# Side-chain replacements in a minibinder against a Cohnella DUF309 protein

The target was a DUF309 domain-containing protein from Cohnella, or possibly one domain of it.

Target sequence: MKLLFPFPPPFVDYLAQYHGTRDYFECHEIMEEYWKQQGPVDARYIGCWLVLIRLSVMQYHARRSNGKGAFKLLAKCAAEIDSGLMDEIGLDGERLAEMIRARLAAWGGPEGVRYDDFDLPIREPGLLEAAKRRTSELGAQWSSDGLAAGAAIVNRHKLRDRSDVEEARMASAKRKALGRQRVGEDI

Starting design: QITREEFARLRAQLMLDLGGGYFASALSSSSSDSDSDSDSDSESDEDNREFYLYELRKYINFLRQ

Predicted complex (target, then binder):
Amino acid sequence: MKLLFPFPPPFVDYLAQYHGTRDYFECHEIMEEYWKQQGPVDARYIGCWLVLIRLSVMQYHARRSNGKGAFKLLAKCAAEIDSGLMDEIGLDGERLAEMIRARLAAWGGPEGVRYDDFDLPIREPGLLEAAKRRTSELGAQWSSDGLAAGAAIVNRHKLRDRSDVEEARMASAKRKALGRQRVGEDI
Amino acid sequence: QITREEFARLRAQLMLDLGGGYFASALSSSSSDSDSDSDSDSESDEDNREFYLYELRKYINFLRQ
């Protein structure tokens, strides 16, 4: 079996956030940044990184009661996972694929979505030890209870810089006001 | 090896997967009536809209590069 080694630091960091801090928003930021750097250079594992991004966002949505978002992303993971390539990055790919399918079956649809921790099966001992060490560096416990995560982590997207969102809202409001002054409401 | 065009397509597909359903609905000129799925939870949709707008912003920034 081919093994990706050395393990990419962003992947180790992803695993530490995913299982330690339970900051799934940060998980997808870390992996998305790594993925966009890797795409032009090494395409072999692109599908693995995409599945990991979707898994973290699936957990983010499930914990926030967005059943439509969570179910859609998990179904996409089921359709796209390559268990052999997941083995190569140090996970248990067959077990992960089974876990994904079992969760979809248990949910039965967007309305059946409920949050449970969905810990990724790490096969390679070196990867597990690196992720645990990184979790300790972050001040978190490995396999922490995801439902115990604080509001700042659960709602992380609301704590980002929102200046561009606010500018868009202000521009839209200004455009509507100008339209009322000139011609009346016709937008 | 993957071309820049293929990578751009994968980037767009990721944005659509992460938020495209809500984003597409939100951008429709008559989008509010398209949420006639009996259990519309407009408060949940607004909360998720902020996440989807964030994903859209990242995609737009990617296109400018």
């Amino acid at each position: 079996m081919k093994l990706l080694f050395p393990f990419p630091p962003p992947f180790v960091d992803y695993l530490a956030q995913y299982h330690g801090t339970r900051d799934y928003f940060e998980c997808h930021e870390i992996m998305e940044e790594y993925w966009k750097q890797q795409g032009p250079v090494d395409a072999r594992y692109i599908g693995c990184w995409l599945v990991l991004i979707r898994l973290s966002v699936m957990q983010y949505h499930a914990r926030r009661s967005n059943g439509k978002g969570a179910f859609k992303l998990l179904a996409k993971c089921a359709a796209e996972i390559d268990s052999g390539l997941m083995d190569e990055i140090g996970l248990d790919g067959e077990r992960l694929a089974e876990m994904i399918r079992a969760r979809l079956a248990a949910w039965g649809g967007p309305e059946g979505v409920r949050y449970d921790d969905f810990d990724l099966p790490i096969r390679e001992p070196g990867l597990l030890e690196a992720a645990k060490r990184r979790t300790s560096e972050l001040g978190a416990q490995w396999s922490s209870d995801g439902l115990a995560a604080g509001a700042a982590i659960v709602n992380r997207h609301k704590l980002r810089d929102r200046s561009d969102v606010e500018e868009a809202r202000m521009a839209s409001a200004k455009r509507k006001a100008l339209g009322r002054q000139r011609v009346g409401e016709d937008i | 090896q993957i071309t820049r065009e293929e990578f751009a397509r994968l980037r767009a597909q990721l944005m659509l997967d992460l938020g495209g359903g809500y984003f597409a609905s939100a951008l429709s000129s008559s989008s509010s009536d398209s949420d006639s799925d009996s259990d519309s939870d407009s408060e949940s949709d607004e909360d998720n809209r902020e996440f989807y707008l964030y994903e859209l912003r990242k995609y737009i920034n990617f296109l400018r590069q």

The 65-residue binder met a largely helical surface through its first and third helices. Helix 1 lay across target Trp35, Leu50, Ile53 and Leu73. Helix 3 set Phe51 and Tyr54 against target Phe25, flanked by salt bridges from binder Asp47 and Lys58.

All structures were predicted, and every statement about binding rests on computation from them rather than on measurement. Each trial was compared with the best design so far, called the reference. Replacements always denote binder positions.

## Charged and nonpolar contacts along helices 1 and 3

Trial 1 combined R11K, D17E and E46Y. Arg11 had rested on target Trp35 and Lys36, Asp17 had paired with target Arg54, and Glu46 had no lasting partner. The set was computed to be unfavorable, and the variant could not be placed reliably. Both contact residues kept their charge, so side-chain length or shape may have mattered.

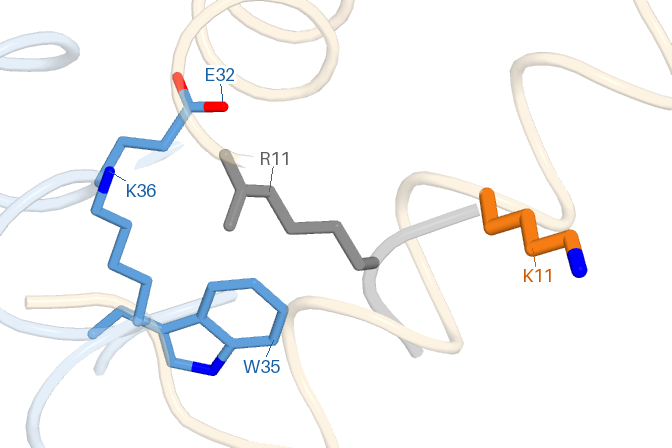
R11K near target Glu32, Trp35 and Lys36, with the old side chain gray, the new one orange and target residues blue. Dashes in these pictures mark polar contacts in a single prediction; the text follows the consensus of the predictions, so the two can differ.

Trial 2 introduced L16F, E55R and R57M. Glu55 had hydrogen-bonded to target His28 near the acidic Glu29 and Glu32, Leu16 had grazed target Lys72, and Arg57 had no regular contact. The result was a predicted loss, with an uncertain binding position. Arginine might have suited the nearby acids, but no net benefit appeared.

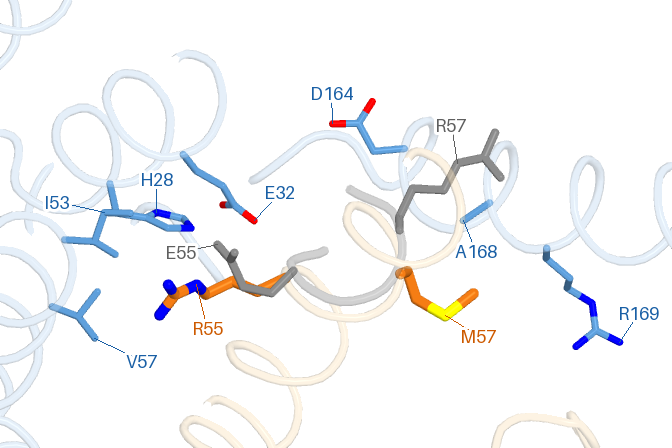
E55R and R57M, with target residues including His28, Glu32 and Asp164.

In trial 3, L18F, E46V and R57Y were made together. Only Leu18 had held steady contacts, with target Val57 and Leu73. The variant was less likely to bind, by the model, and had no well-defined placement. A rigid ring may have fitted poorly where leucine had sat.

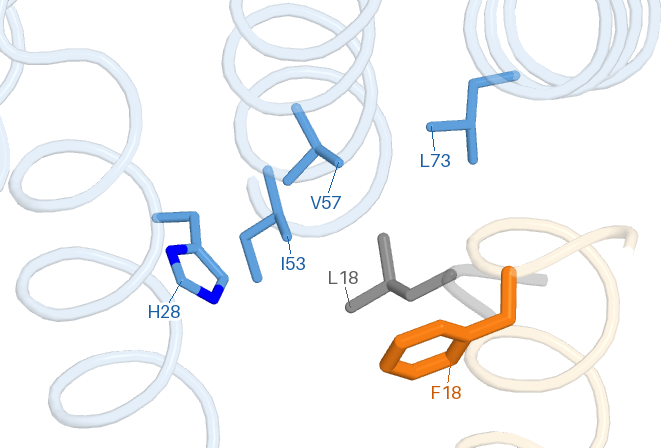
L18F beside target Ile53, Val57 and Leu73.

Trial 4 tested G21D, E50Y and Y52N. Gly21 had brushed target Lys72, Glu50 had lightly met target His157, Lys158 and Arg162, and Tyr52 had no steady partner. These replacements were predicted to destabilize the complex, whose arrangement became uncertain. Such sparse original contacts did not explain the result.

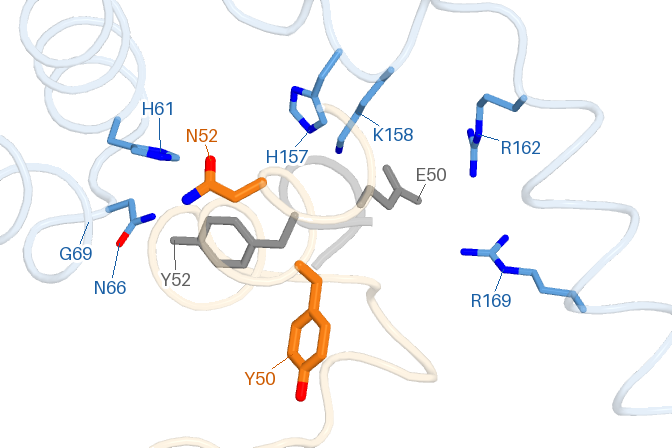
E50Y and Y52N, with target residues including His157, Lys158 and Arg162.

Trial 5 applied E50I, Y52F and E55S, removing the acid beside target Lys158, a hydroxyl without a partner, and the acid bonded to target His28. A predicted loss followed, without a dependable model of the complex. Serine may have been too short to reach the histidine.

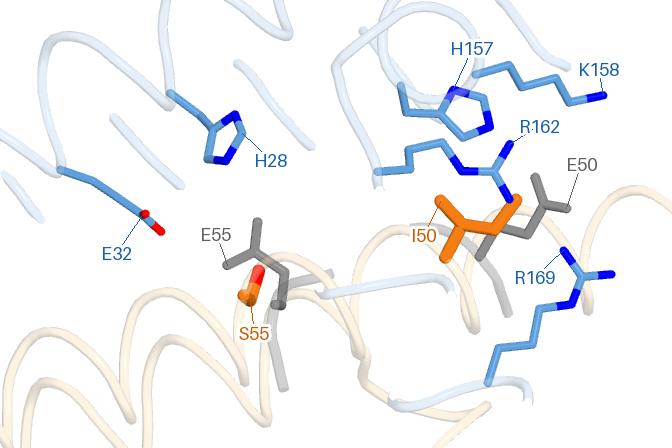
E50I and E55S with target His28, Glu32, His157 and Lys158.

Trial 6 joined D17E and L18F with D37S. Asp17 and Leu18 had engaged target Arg54, Val57 and Leu73, while Asp37 had skimmed target Lys68. The combination was computed to be unfavorable and left the binder's position unresolved. Both helix 1 replacements had now recurred in losses, consistent with limited room there, though neither was tested alone.

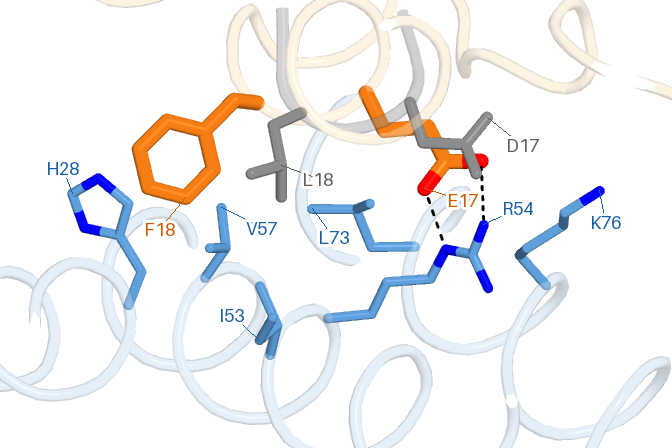
L18F and D17E beside target Arg54, Val57, Leu73 and Lys76.

Trial 7 comprised L14T, G21L and E55D. Leu14 had nestled among target Glu32, Trp35, Leu50 and Ile53; Gly21 had lain by target Lys72, and Glu55 had bonded to target His28. By the model, binding became less likely, and no clear placement emerged. Threonine, smaller and less suited to helices, may have left the nonpolar patch underfilled. The starting design remained the reference.

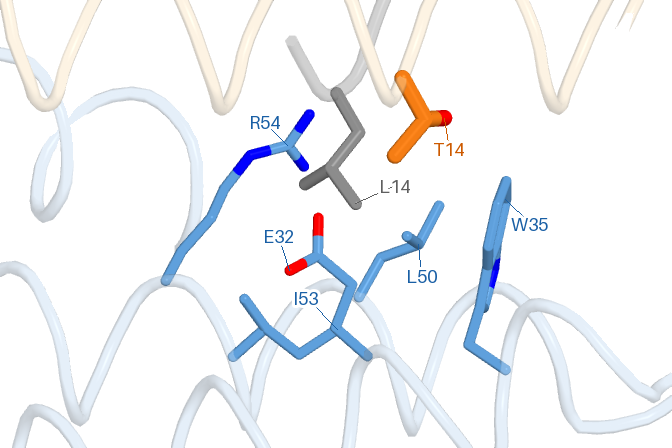
L14T among target Glu32, Trp35, Leu50, Ile53 and Arg54.

## The amino-terminal segment and the helical faces

Trial 8 made I2L, F7E and S29A. Ile2 had touched target Ala43 and Ile46, Phe7 had covered target Trp35, Lys36 and Gly39, and Ser29 had no lasting contact. The set was a predicted gain and became the reference. Leu2 retained only Ile46 and Glu7 only Trp35, while binder Asp47 gained a hydrogen bond to target His157 and Glu50 settled against it. The benefit may have come from those distant adjustments, or from alanine steadying helix 2.

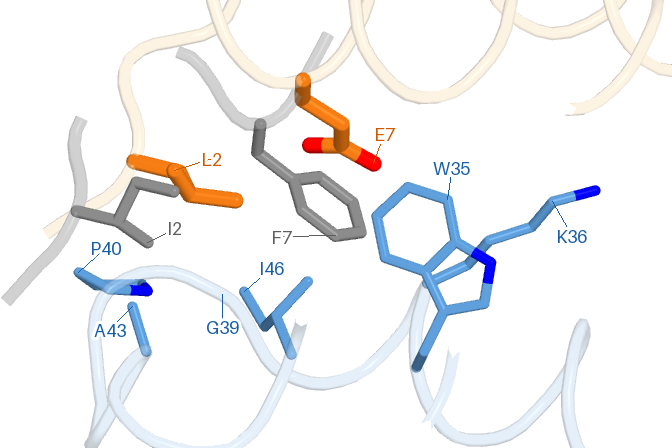
F7E and I2L near target Trp35, Lys36, Gly39, Ala43 and Ile46.

Trial 9 brought L14M, L53G and L56G. Leu14 now lay against target Glu32, Leu50, Ile53 and Arg54, whereas the other leucines had no steady target contact. The predicted loss was large, and the binder could not be positioned with confidence. Two glycines probably weakened helix 3, obscuring any effect of methionine.

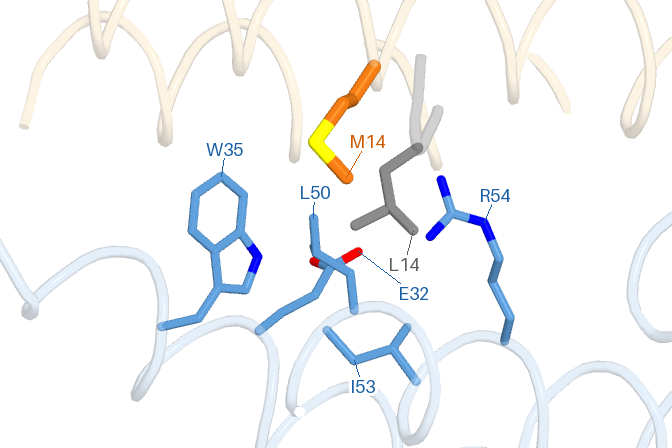
L14M with target Glu32, Trp35, Leu50, Ile53 and Arg54.

Trial 10 combined Y54K, R57S and K58L. Tyr54 had rested on target Phe25 and hydrogen-bonded to target Glu29, Lys58 had bridged to target Glu29 and Glu32, and Arg57 had no consistent partner. The set was computed to be strongly unfavorable, with no reliable arrangement. Removing both the ring and the established charge pairing plausibly undermined this part of the interface.

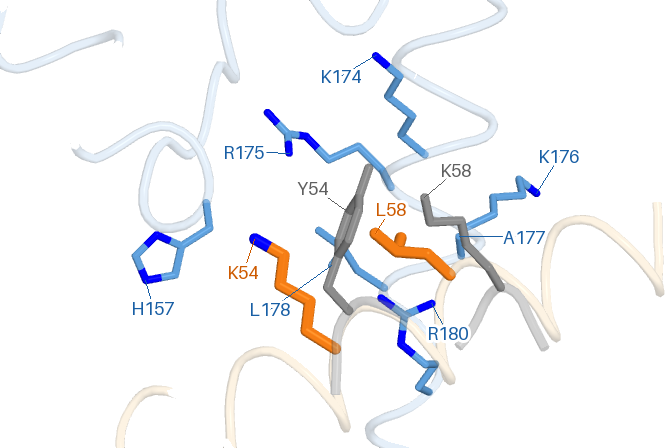
Y54K and K58L, with target residues including His157, Lys174 and Arg175.

Trial 11 tested Q13M, D47G and E50F. Gln13 had touched target Lys76. Asp47 and Glu50 had formed salt bridges with target Arg64 and Lys158, respectively, and both had hydrogen-bonded to target His157. The variant was far less likely to bind, by the model, and its placement was doubtful. The basic patch had lost both acidic partners, a likely cause.

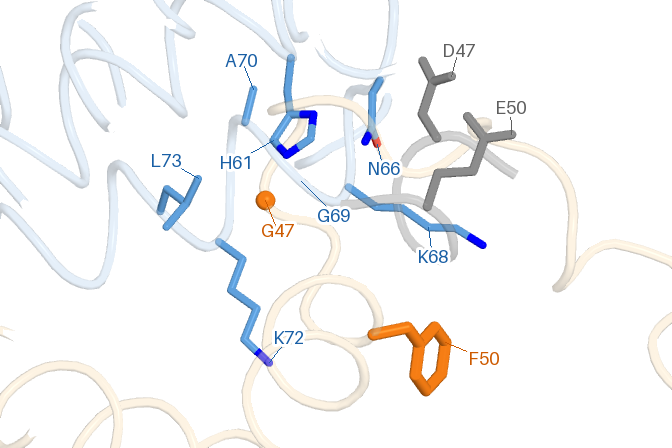
D47G and E50F, with target residues including His61, Asn66 and Lys68.

## Around target Trp35, Lys36 and Leu50

Trial 12 introduced E7M, R11Y and N61R. Glu7 had touched only target Trp35, Arg11 had lain on Trp35 close to the like charge of target Lys36, and Asn61 had no regular contact. The replacements were predicted to stabilize the complex and were carried forward.

Met7 spanned target Trp35, Lys36 and Gly39, and Tyr11 hydrogen-bonded to target Glu32 and Lys36 while lying against Trp35. Arg61 found no steady partner. Binder Leu2 gained a backbone hydrogen bond with target Gly39, although some contacts with target His157 lapsed. Broader packing and relief of charge repulsion may both have contributed.

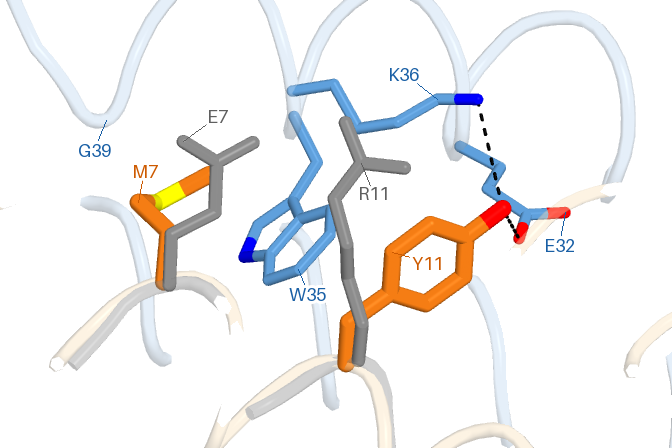
R11Y and E7M beside target Glu32, Trp35, Lys36 and Gly39.

Trial 13 made L14A, L16R and K58V. Leu14 had contacted target Leu50, Ile53 and Arg54, Leu16 had grazed target Lys72, and Lys58 had paired with target Glu29 and Glu32. A large predicted loss resulted, leaving the binding position undefined. Alanine could have opened a cavity, and valine could not form the salt bridges.

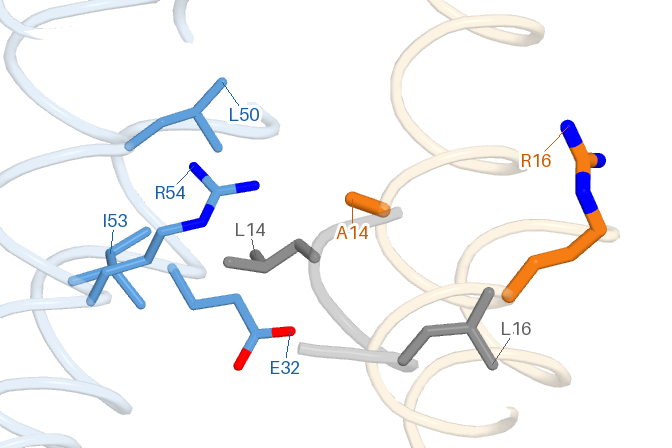
L14A and L16R, with target Glu32, Leu50, Ile53 and Arg54.

Trial 14 made the single replacement F62W, where phenylalanine had leaned on target Lys36. It was computed to be favorable and was retained in the reference. Trp62 kept that contact, and binder Arg57 gained a salt bridge with target Asp161. The larger ring may have covered the lysine better or subtly repositioned helix 3.

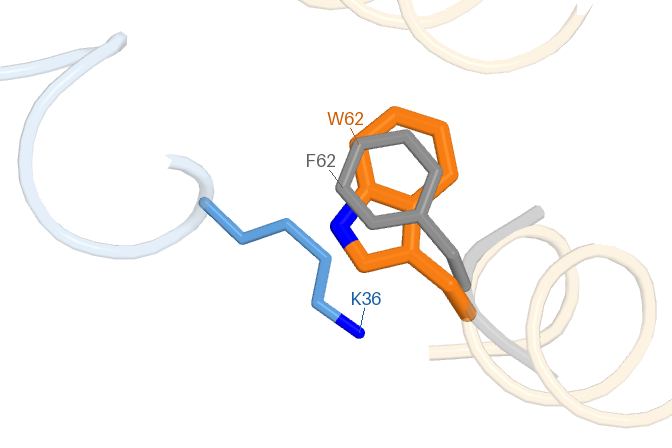
F62W next to target Lys36.

Trial 15 applied L10Q, Y11R and S44E. Leu10 had met target Trp35 and Leu50, Tyr11 had covered target Glu32, Trp35 and Lys36, and Ser44 had brushed target Ser65 and Asn66. The set was predicted to destabilize the complex greatly. Gln10 hydrogen-bonded to target Trp35, Arg11 paired with target Glu32, and Glu44 bonded to the backbone of target Gly67. These polar links apparently did not offset the lost packing against Leu50 and Lys36.

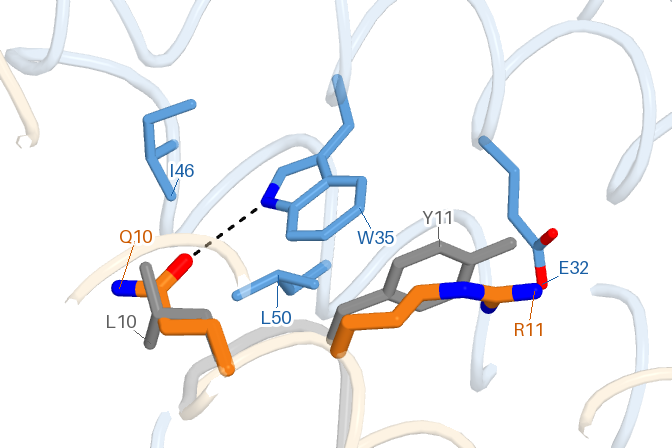
Y11R and L10Q with target Glu32, Trp35, Ile46 and Leu50.

Trial 16 comprised L2M, M7W and L14N. Leu2 had held target Gly39, Ala43 and Ile46, Met7 had spanned target Trp35, Lys36 and Gly39, and Leu14 had met target Leu50, Ile53 and Arg54. By the model, binding became much less likely. Trp7 additionally reached target Ile46, but Met2 only skimmed Gly39. Asn14 hydrogen-bonded to target Glu32 and left Ile53 and Arg54, while binder Leu10 lost Leu50 and Asp47 lost target Lys158. A polar amide probably suited the nonpolar patch poorly.

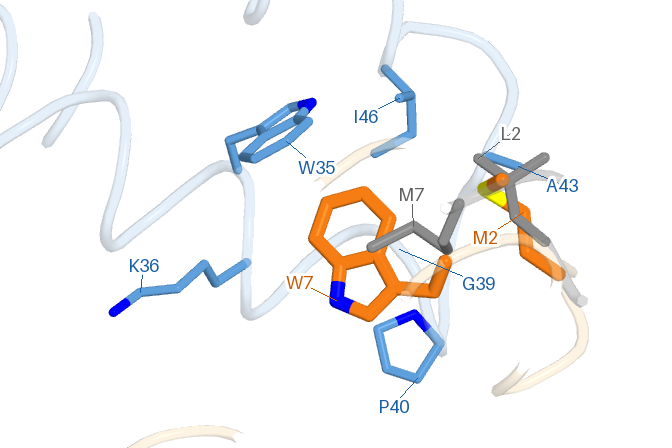
M7W and L2M near target Trp35, Lys36, Gly39 and Ile46.

## The flanks and the aromatic contacts

Trial 17 tested L2H, L14F and E55I. Leu2 had sat by target Gly39 and Ile46, Leu14 by target Leu50 and Ile53, and Glu55 had bonded to target His28. The combination was computed to be highly unfavorable and yielded no trustworthy placement. Phenylalanine may have crowded the leucine's site, and isoleucine offered no side-chain hydrogen bond.

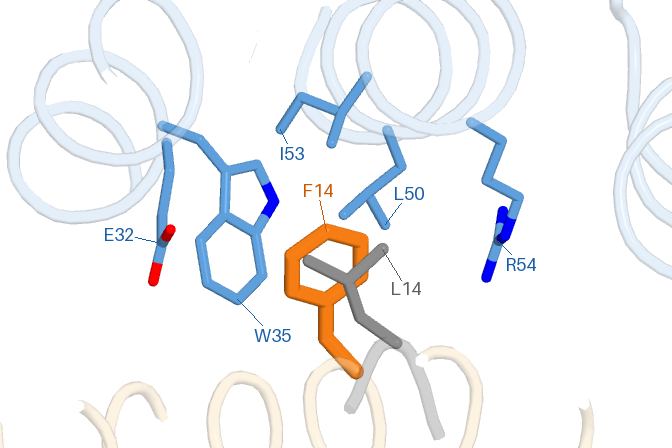
L14F among target Trp35, Leu50, Ile53 and Arg54.

Trial 18 made Y54N alone. Tyr54 had lain against target Phe25, Glu29 and Arg160 and hydrogen-bonded to Glu29. The predicted loss was large, and the binder's position became uncertain. Here the effect belonged to one residue: asparagine presumably lacked both the ring surface and the reach of tyrosine.

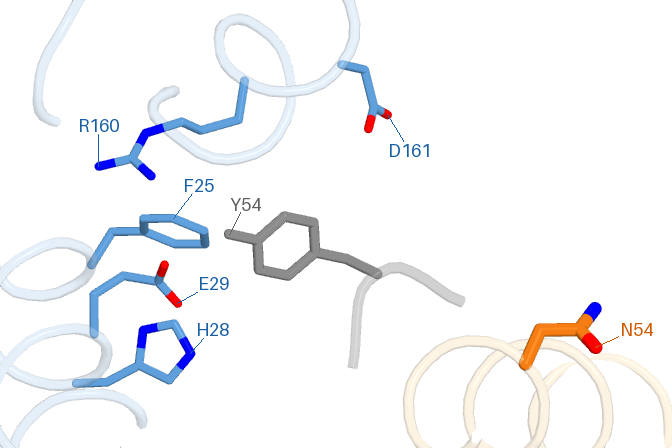
Y54N with target Phe25, His28, Glu29, Arg160 and Asp161.

## The overall interface

The best design was that of trial 14, which carried I2L, F7M, R11Y, S29A, N61R and F62W relative to the start. It was far more likely to bind than the starting design, by the model, and its interface was predicted with confidence.

Final design: QLTREEMARLYAQLMLDLGGGYFASALSASSSDSDSDSDSDSESDEDNREFYLYELRKYIRWLRQ

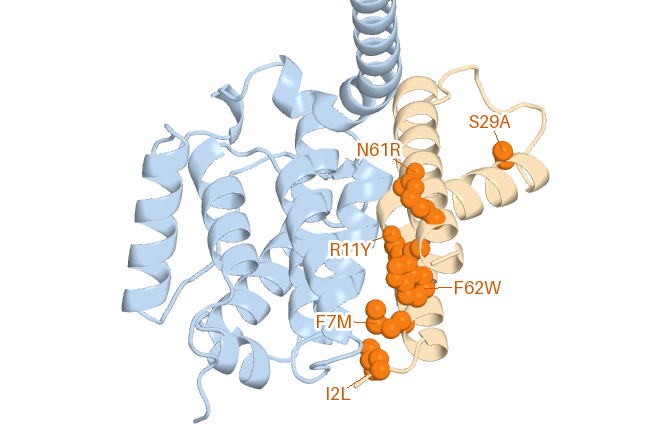
The final complex, with the target pale blue, the binder pale orange and side chains differing from the start as orange spheres.

The predictions favored nonpolar coverage of target Trp35, Ile46, Leu50, Ile53 and Leu73 by binder leucines at positions 2, 10, 14 and 18, together with Met7. Around target Lys36 they favored the uncharged rings of Tyr11 and Trp62. On helix 3, Tyr54 supplied a ring for target Phe25 and a hydroxyl for Glu29, beside the broadly packed but unvaried Phe51.

The favored designs also matched charges, with binder Asp17 facing target Arg54 and Lys76, Asp47 and Glu50 facing the patch of target Arg64 and Lys158, Arg57 facing target Asp161, and Lys58 facing target Glu29 and Glu32. They retained Glu55 against target His28 despite the neighboring acids.

The predictions argued against shrinking Tyr54, exchanging Leu14 for smaller, larger or polar residues, removing paired charges and placing glycine in helix 3. Only the effects of F62W and Y54N were isolated; the other preferences were inferred from grouped replacements and the modelled contacts.